# Antibody substitutions against a DUF5615 domain protein

Target, a DUF5615 domain-containing protein from Paenibacillus selenitireducens: MSWDKELRIAIAKRQHVKVITMDRKITMGIPEKIGVHGLVTIRSPYEVTWVPMSEIKHVSRVIEMKRASE

Starting antibody Fv: VH: QVQLKQSGPGLVQPSQSLSITCTVSGFSLTRSIVHWVRQSPGKGLEWLGLILPGGKTIYSPAFISRLSISEDNSKSQVFFKMNSLQADDTAIYFCARALDQDHPGYFGYWGQGTSVTVSS VL: DIVMTQSQKFMSTTVGDRVSITCKASQNVGNELAWYQQKPGQSPKLLIYSASNRHTGVPDRFTGSGSGTDFTLTISNMQSEDLADYFCQQASEGTRGTFGGGTKLEIK

Computed backbone of the complex, before any changes:
Amino acid sequence: MSWDKELRIAIAKRQHVKVITMDRKITMGIPEKIGVHGLVTIRSPYEVTWVPMSEIKHVSRVIEMKRASE
Amino acid sequence: QVQLKQSGPGLVQPSQSLSITCTVSGFSLTRSIVHWVRQSPGKGLEWLGLILPGGKTIYSPAFISRLSISEDNSKSQVFFKMNSLQADDTAIYFCARALDQDHPGYFGYWGQGTSVTVSS
Amino acid sequence: DIVMTQSQKFMSTTVGDRVSITCKASQNVGNELAWYQQKPGQSPKLLIYSASNRHTGVPDRFTGSGSGTDFTLTISNMQSEDLADYFCQQASEGTRGTFGGGTKLEIK
């Protein structure tokens, strides 16, 4: 699966992602858009980060655990 | 009161370098994208490149071999350098901030422009 | 690159008129289109983004419309301060932002 497809799923479902770039930085948040210049907009509660798609080494969708049954 | 102020106009000899400083106020370079765009009689408006928070850059393929964009966040400054200028690089050069965090590809706020003439 | 074409380089108008400026994209750009106003000796000023959204402070008489490849900037009730050059710009996913050649509004 290309990172384009993984990111589009996360955008559609408003899921958190963990993005690792070639410089080994980690960006976490909800991806909102893949835009011009291949810039992915990733939003967290405190900041917005633009990640060039060409710089992405890995994308994981972060599935948050439901509240505990007890 | 977003402002971008550019260093003044320049006369450049062929094959020399162009340097422009864009000093910003009313926003933080740690949260905003700054683009560079030029306007010439022959080619109109052309996007040249951008710098992201943290200093990563993206350059237009036409300029990547001779363009360098950098920043000094402590001085609220973005630096533009282009090498090996030729006559058809005569243009007005602008720095511009992206409209907002949701619209990185639109130019919401512009510097006053730096008129650059490359003598023939 | 996506070529943006403004077929009308000059348009004559009078105060009070309704003016429509067109922009065509060589490929589908969805709604990713902006309009800029530039007065002589000044920097461009963003008027419309995402095809139809007015930027802060832009008067209601400026309306953007269209999608895909065909876009229009309409100025209703033209004012003397609206005499300027107008440029479209696309920001489509995966591309370099490119500009139209501009349309200059002149007094008739």
């Amino acid at each position: 699966m290309s990172w384009d497809k993984e990111l589009r799923i996360a955008i559609a479902k408003r899921q958190h992602v963990k993005v690792i770039t070639m410089d080994r930085k980690i960006t976490m948040g909800i991806p909102e858009k893949i835009g011009v210049h291949g810039l992915v907009t990733i939003r967290s509660p405190y900041e917005v980060t633009w990640v060039p798609m060409s710089e992405i080494k890995h994308v994981s969708r972060v599935i948050e655990m439901k509240r505990a049954s007890e | 009161q977003v402002q971008l102020k550019q260093s003044g106009p320049g006369l450049v000899q062929p094959s020399q370098s162009l340097s422009i400083t864009c000093t910003v106020s009313g926003f933080s370079l740690t949260r905003s994208i700054v683009h560079w765009v030029r306007q010439s009689p022959g080619k109109g408006l052309e996007w040249l490149g951008l710098i992201l928070p943290g200093g990563k850059t993206i350059y237009s393929p036409a300029f990547i071999s001779r363009l360098s964009i950098s920043e000094d966040n402590s001085k609220s400054q973005v630096f533009f350098k282009m090498n090996s200028l030729q006559a058809d690089d005569t243009a007005i050069y602008f720095c511009a901030r992206a409209l907002d965090q949701d619209h990185p590809g639109y130019f919401g706020y512009w510097g006053q422009g730096t008129s650059v003439t490359v003598s023939s | 690159d996506i070529v943006m074409t403004q077929s009308q380089k000059f348009m004559s108008t009078t105060v009070g008129d309704r003016v429509s400026i067109t922009c065509k994209a060589s490929q589908n750009v969805g709604n990713e289109l902006a309009w800029y106003q530039q007065k002589p000796g000044q920097s461009p000023k963003l008027l419309i983004y995402s095809a139809s959204n007015r930027h802060t402070g832009v008067p209601d008489r400026f309306t953007g419309s269209g999608s895909g490849t065909d876009f229009t900037l309409t100025i209703s009730n033209m004012q003397s301060e609206d005499l300027a050059d107008y440029f479209c710009q696309q920001a489509s996913e995966g591309t370099r932002g490119t500009f139209g050649g501009g349309t200059k509004l002149e007094i008739k």

The site centers on target strands carrying E32 to V36, L39, R43, V48, W50 and P52, with loop residue H37 and, nearby, R8 and D23. Numbering is sequential along each chain. Antibody residues are marked VH or VL, and unmarked residues are the target's.

All structures and effects here are computed, so real binding may differ. Each round modifies the template, the best design so far.

## Round 1

What happens to binding with VL E to L at position 93 and T to L at position 95? In CDR-L3, the glutamate pairs with R8 and lies against I34, while the threonine's backbone hydrogen-bonds to H37.

Prediction: It drops sharply. No reliable pose emerges, so the new contacts are unknown.

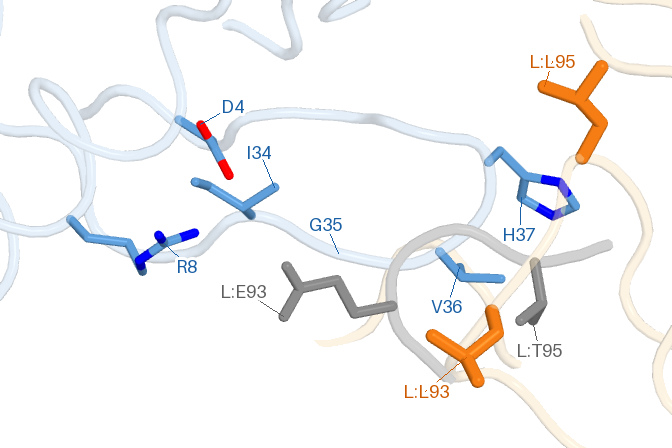
VL substitutions 93 and 95 near R8, I34 and H37, with old side chains gray, new ones orange and target residues blue. Each close-up shows one of several predicted models, with close polar atoms joined by dashes; the text follows the consensus of the predictions, so the two can differ.

## Round 2

VH I to L at position 33, VH L to I at position 50 and VL A to D at position 91: keep or toss? The originals touch W50, H37 and V36, respectively.

Prediction: Toss; binding worsens. VH I50 leaves H37 and only grazes L39, and VL R96 also loses H37. Poorer packing there may contribute.

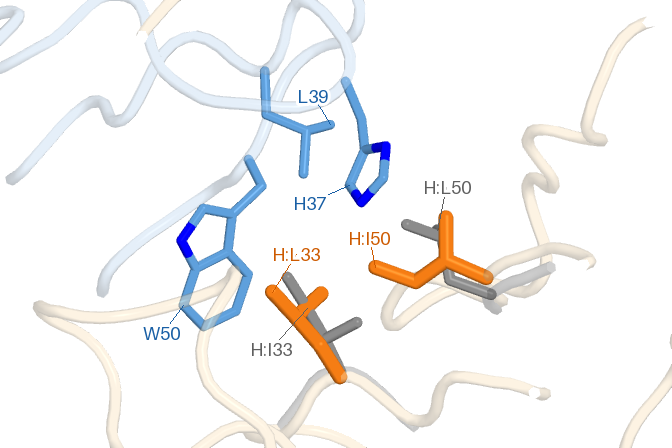
VH substitutions 33 and 50 beside H37, L39 and W50.

## Round 3

Do VH Q to I at position 101, VL S to T at position 92 and VL T to I at position 95 help, hurt or neither? The CDR-H3 glutamine lies on V48 and W50, the serine brushes V36, and the threonine bonds to H37.

Prediction: They hurt badly. VH I101 preserves its contacts, but VL I95 loses the backbone bond and VL R96 slips off H37, possibly loosening CDR-L3.

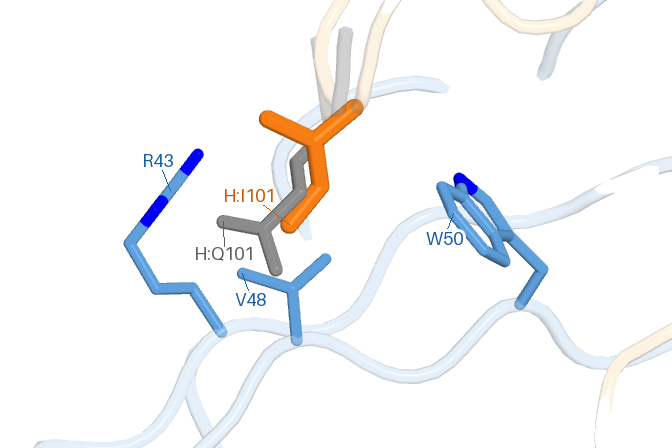
The VH 101 substitution beside R43, V48 and W50.

## Round 4

Do VH S to Y at position 32, VH K to T at position 56 and VL R to P at position 96 impair binding? The serine skims W50, the lysine pairs with D23, and the arginine rests on H37.

Prediction: Yes, binding is impaired. The tyrosine finds no stable contact, the proline hardly reaches H37, and VH Q101 loses its backbone bond to W50. Threonine cannot replace the salt bridge, another plausible cost.

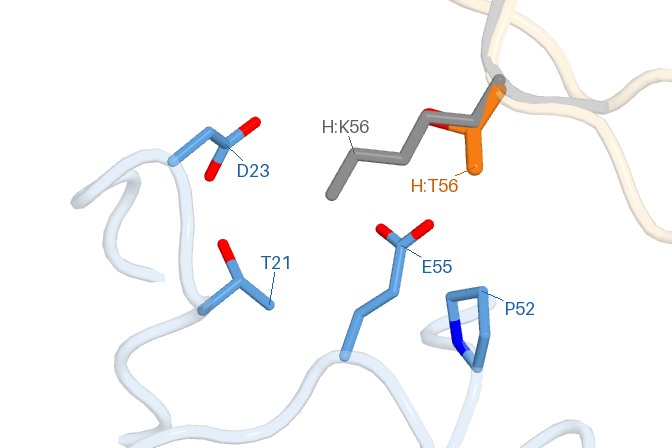
The VH 56 substitution near D23, P52 and E55.

## Round 5

Should VH Q to W at position 101 with VL E to A at position 93 be avoided? The glutamine contacts V48 and W50; the glutamate, R8 and I34.

Prediction: Yes, binding falls steeply. Tryptophan retains the glutamine's contacts, while alanine trades R8 and I34 for G35. The missing salt bridge is one suspect.

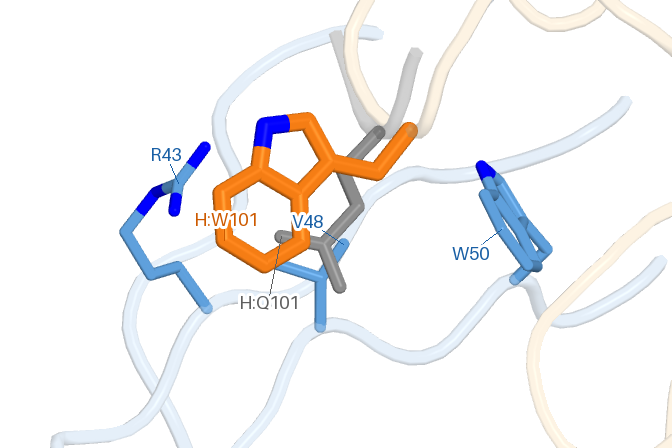
The VH 101 substitution with R43, V48 and W50.

## Round 6

How does binding respond to VH L to W at position 50, P to M at position 53 and Q to Y at position 101? The leucine touches H37, and the other two touch W50.

Prediction: It goes far down, leaving no dependable pose. Three larger side chains may crowd the interface.

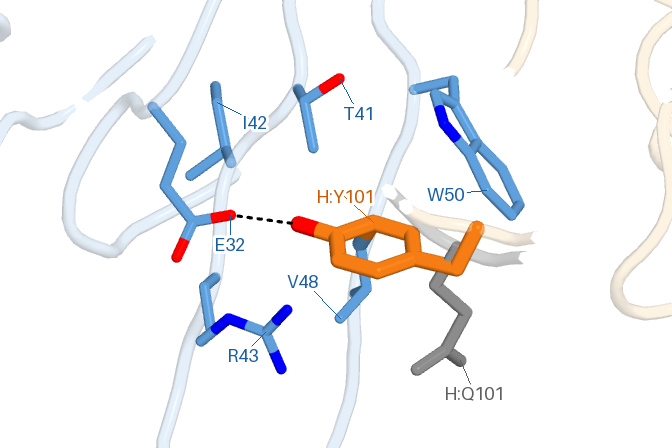
The VH 101 substitution near R43, V48 and W50.

## Round 7

VL A to D at position 91, alone: keep or toss? The alanine sits against V36.

Prediction: Keep; binding improves, making this the template. Aspartate still touches V36 and VL R96 loses its H37 packing, so the contacts leave the gain unexplained. Round 2's loss now points toward its VH substitutions.

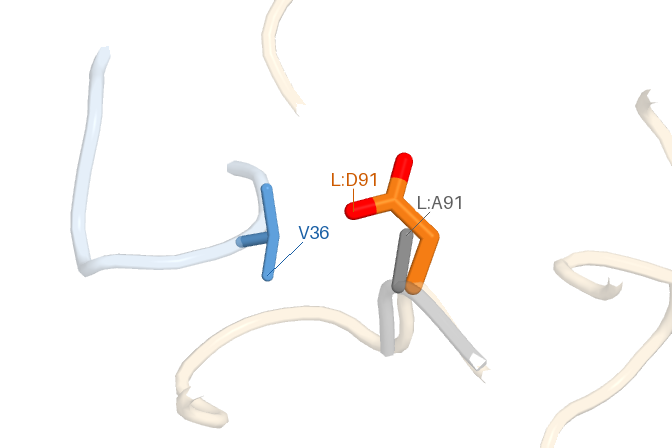
The VL 91 substitution beside V36.

## Round 8

How does VH I to R at position 33 rate? This CDR-H1 isoleucine rests on W50.

Prediction: It hurts greatly, and no credible pose remains. A long, charged side chain probably fits poorly in this hydrophobic contact.

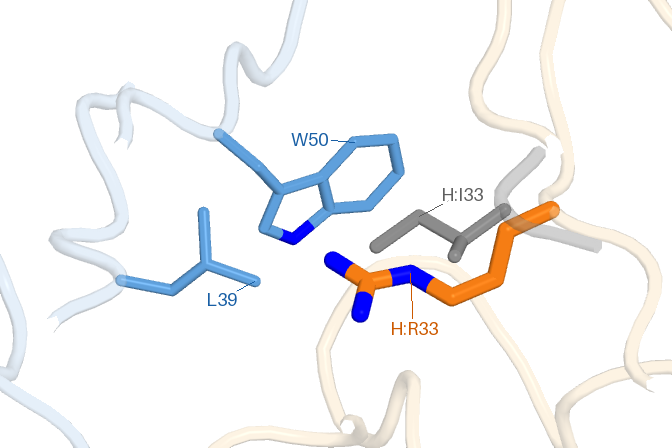
The VH 33 substitution near L39 and W50.

## Round 9

Is binding impaired by VL G to N at position 94 and R to Q at position 96? The glycine bonds backbone to backbone with G35, and the arginine now just brushes V36 and H37.

Prediction: No, it improves, and both enter the template. Asparagine preserves the G35 bond and adds packing against G38, which may help. Glutamine's contacts remain faint.

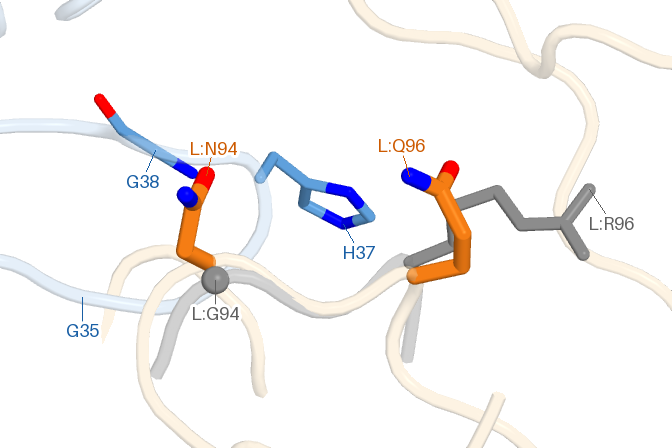
VL substitutions 94 and 96 beside G35, H37 and G38.

## Round 10

Should one avoid VH I to A at position 33, VL S to E at position 92 and VL N to K at position 94? The isoleucine contacts W50, the serine skims G35 and V36, and the asparagine holds G35 and G38.

Prediction: Yes, binding drops heavily. Alanine scarcely reaches W50, and glutamate only grazes V36. Lysine pairs with D4 but leaves G38 and approaches the positive R8. Lost packing and repulsion may outweigh the new salt bridge.

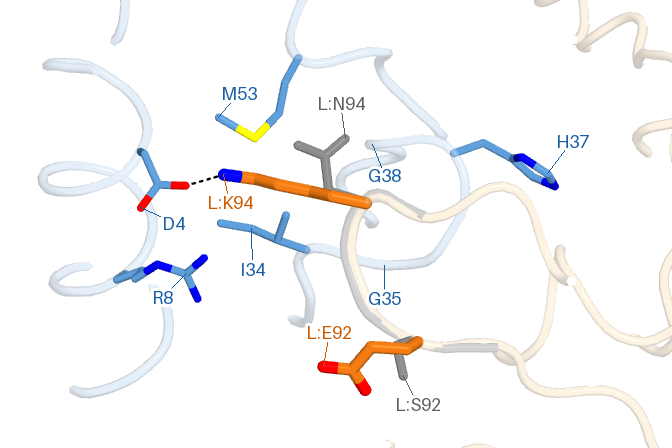
VL substitutions 92 and 94 near D4, R8, G35 and G38.

## Round 11

What happens with VH I to L at position 58, VH Q to V at position 101 and VL S to N at position 92? The isoleucine covers L39 and P52, the glutamine covers V48 and W50, and the serine brushes G35 and V36.

Prediction: Binding stays put, as does the template. All these contacts persist, including the W50 backbone bond, which needs no particular side chain.

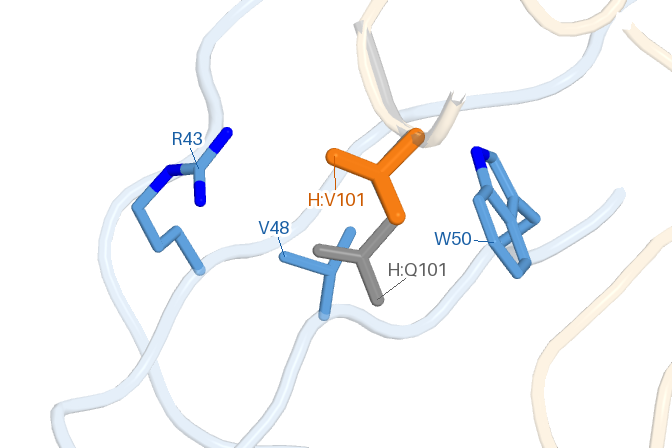
The VH 101 substitution alongside R43, V48 and W50.

## Round 12

VH H to N at position 103: keep or toss? The histidine has no lasting target contact.

Prediction: Either; binding is about the same, and the template stands. Asparagine makes no stable contact either, which probably explains the indifference.

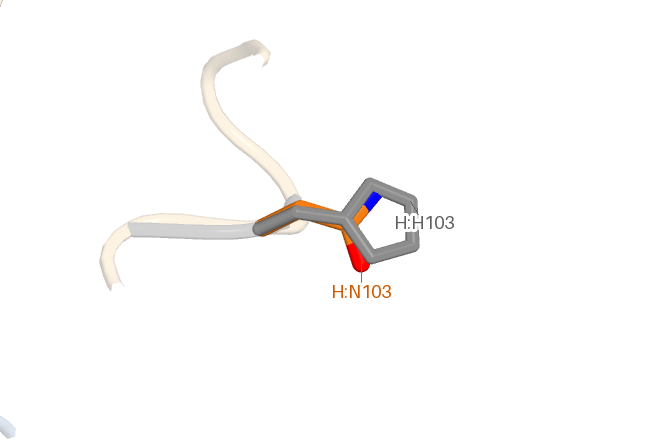
The VH 103 substitution, with no target residue close enough to draw.

## Round 13

Does VL E to A at position 93, alone, help, hurt or neither? The glutamate engages R8 and I34.

Prediction: It hurts. Alanine packs only against G35, and VL N94 loses G38. Glutamate's charge and reach both appear useful here.

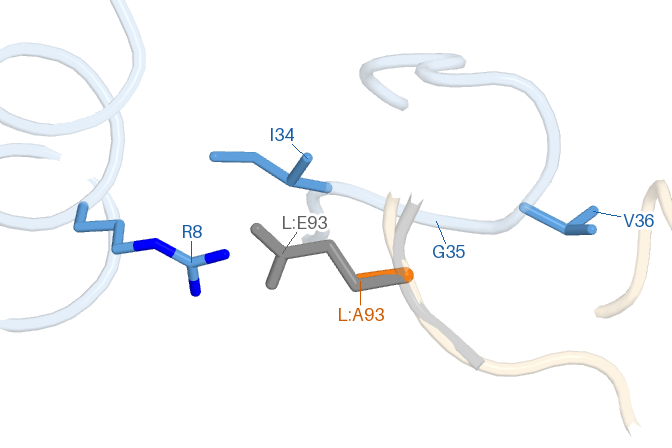
The VL 93 substitution near R8, I34 and G35.

## Round 14

Do VL E to D at position 32, E to A at position 93 and N to S at position 94 impair binding? The first pairs with K33, the second with R8, and the third contacts G35 and G38.

Prediction: Yes, severely. Aspartate maintains the K33 salt bridge, but the R8 pairing and G35 backbone bond both disappear, probably compounding the loss.

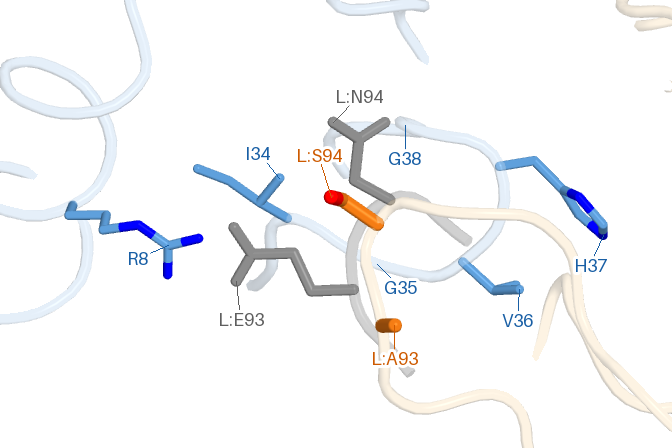
VL substitutions 93 and 94 near R8, G35 and G38.

## Round 15

Should VH H to Y at position 35, VH I to L at position 58 and VL D to R at position 91 be avoided? The histidine grazes H37, the isoleucine covers L39 and P52, and the aspartate touches V36.

Prediction: No, they boost binding and join the template. Tyrosine packs against H37, while leucine and arginine retain their predecessors' contacts. The H37 packing may offset arginine's closeness to K33 and weaker CDR-H3 contact with W50, though no substitution is isolated.

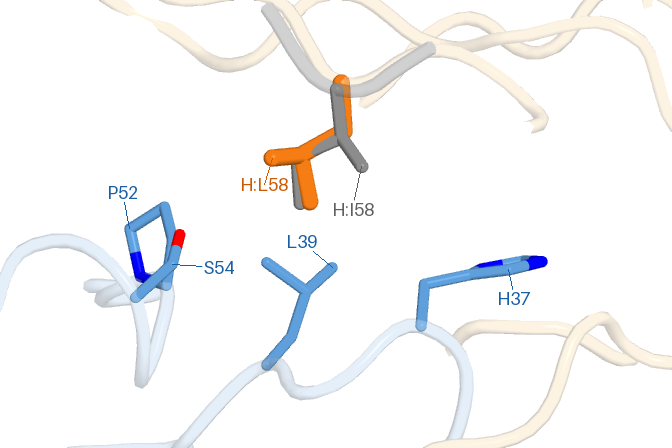
The VH 58 substitution beside L39 and P52.

## Round 16

What happens to binding with VH P to Y at position 104 and VL T to V at position 95? The proline now only skims V36, T41 and W50, and the threonine's backbone bonds to H37.

Prediction: It falls sharply, so the template stands. Yet valine keeps that bond, and tyrosine packs widely and hydrogen-bonds to G35, L39 and T41. These contacts do not explain the loss.

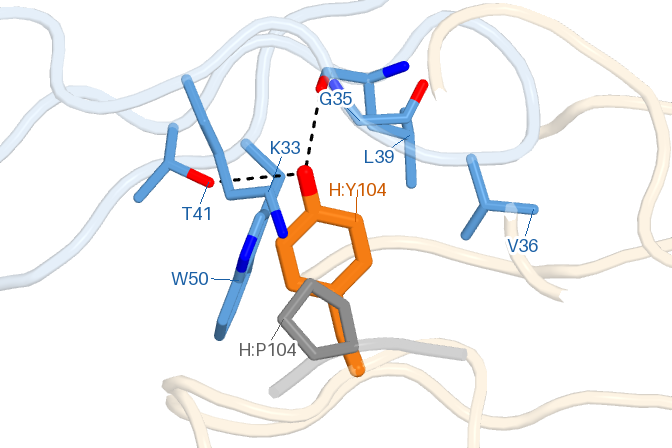
The VH 104 substitution among G35, V36, L39, T41 and W50.

## What does this target want?

The best design comes from round 15: VH: QVQLKQSGPGLVQPSQSLSITCTVSGFSLTRSIVYWVRQSPGKGLEWLGLILPGGKTLYSPAFISRLSISEDNSKSQVFFKMNSLQADDTAIYFCARALDQDHPGYFGYWGQGTSVTVSS VL: DIVMTQSQKFMSTTVGDRVSITCKASQNVGNELAWYQQKPGQSPKLLIYSASNRHTGVPDRFTGSGSGTDFTLTISNMQSEDLADYFCQQRSENTQGTFGGGTKLEIK

It differs from the start at VH Y35 and L58 and VL R91, N94 and Q96, and is predicted to bind far better.

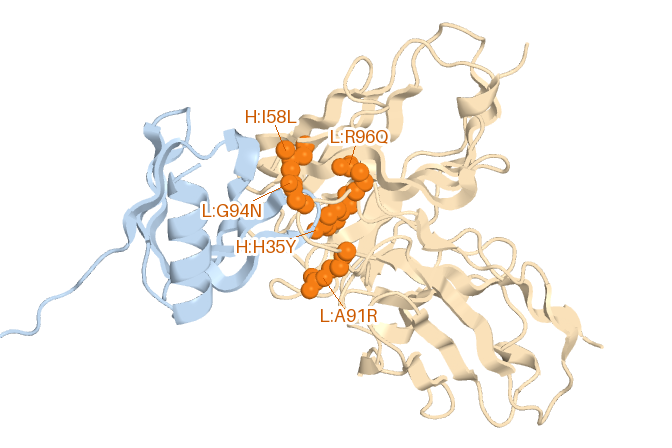
The final complex, target pale blue and binder pale orange, with changed side chains as orange spheres.

The predictions favor hydrophobic packing: VH I33 and P53 on W50, VH L52 and L58 on L39 and P52, and VH Y35, W47 and L50 around H37. VH Q101 covers V48 and W50, where valine also seems tolerated. CDR-L3 supplies backbone bonds to G35 and H37, with VL N94 reaching G38.

They also favor an acid at VL 93 facing R8. Other modelled salt bridges join VL E32 to K33, VH D102 to R43, and VH K56 to D23 and E55. VL 91 accommodates either charge.

The clearest predicted liabilities are arginine at VH 33 and alanine at VL 93. Hydrophobic replacements for VL T95 and aromatics at VH 101 or 104 also warrant caution, although they appear only in combinations.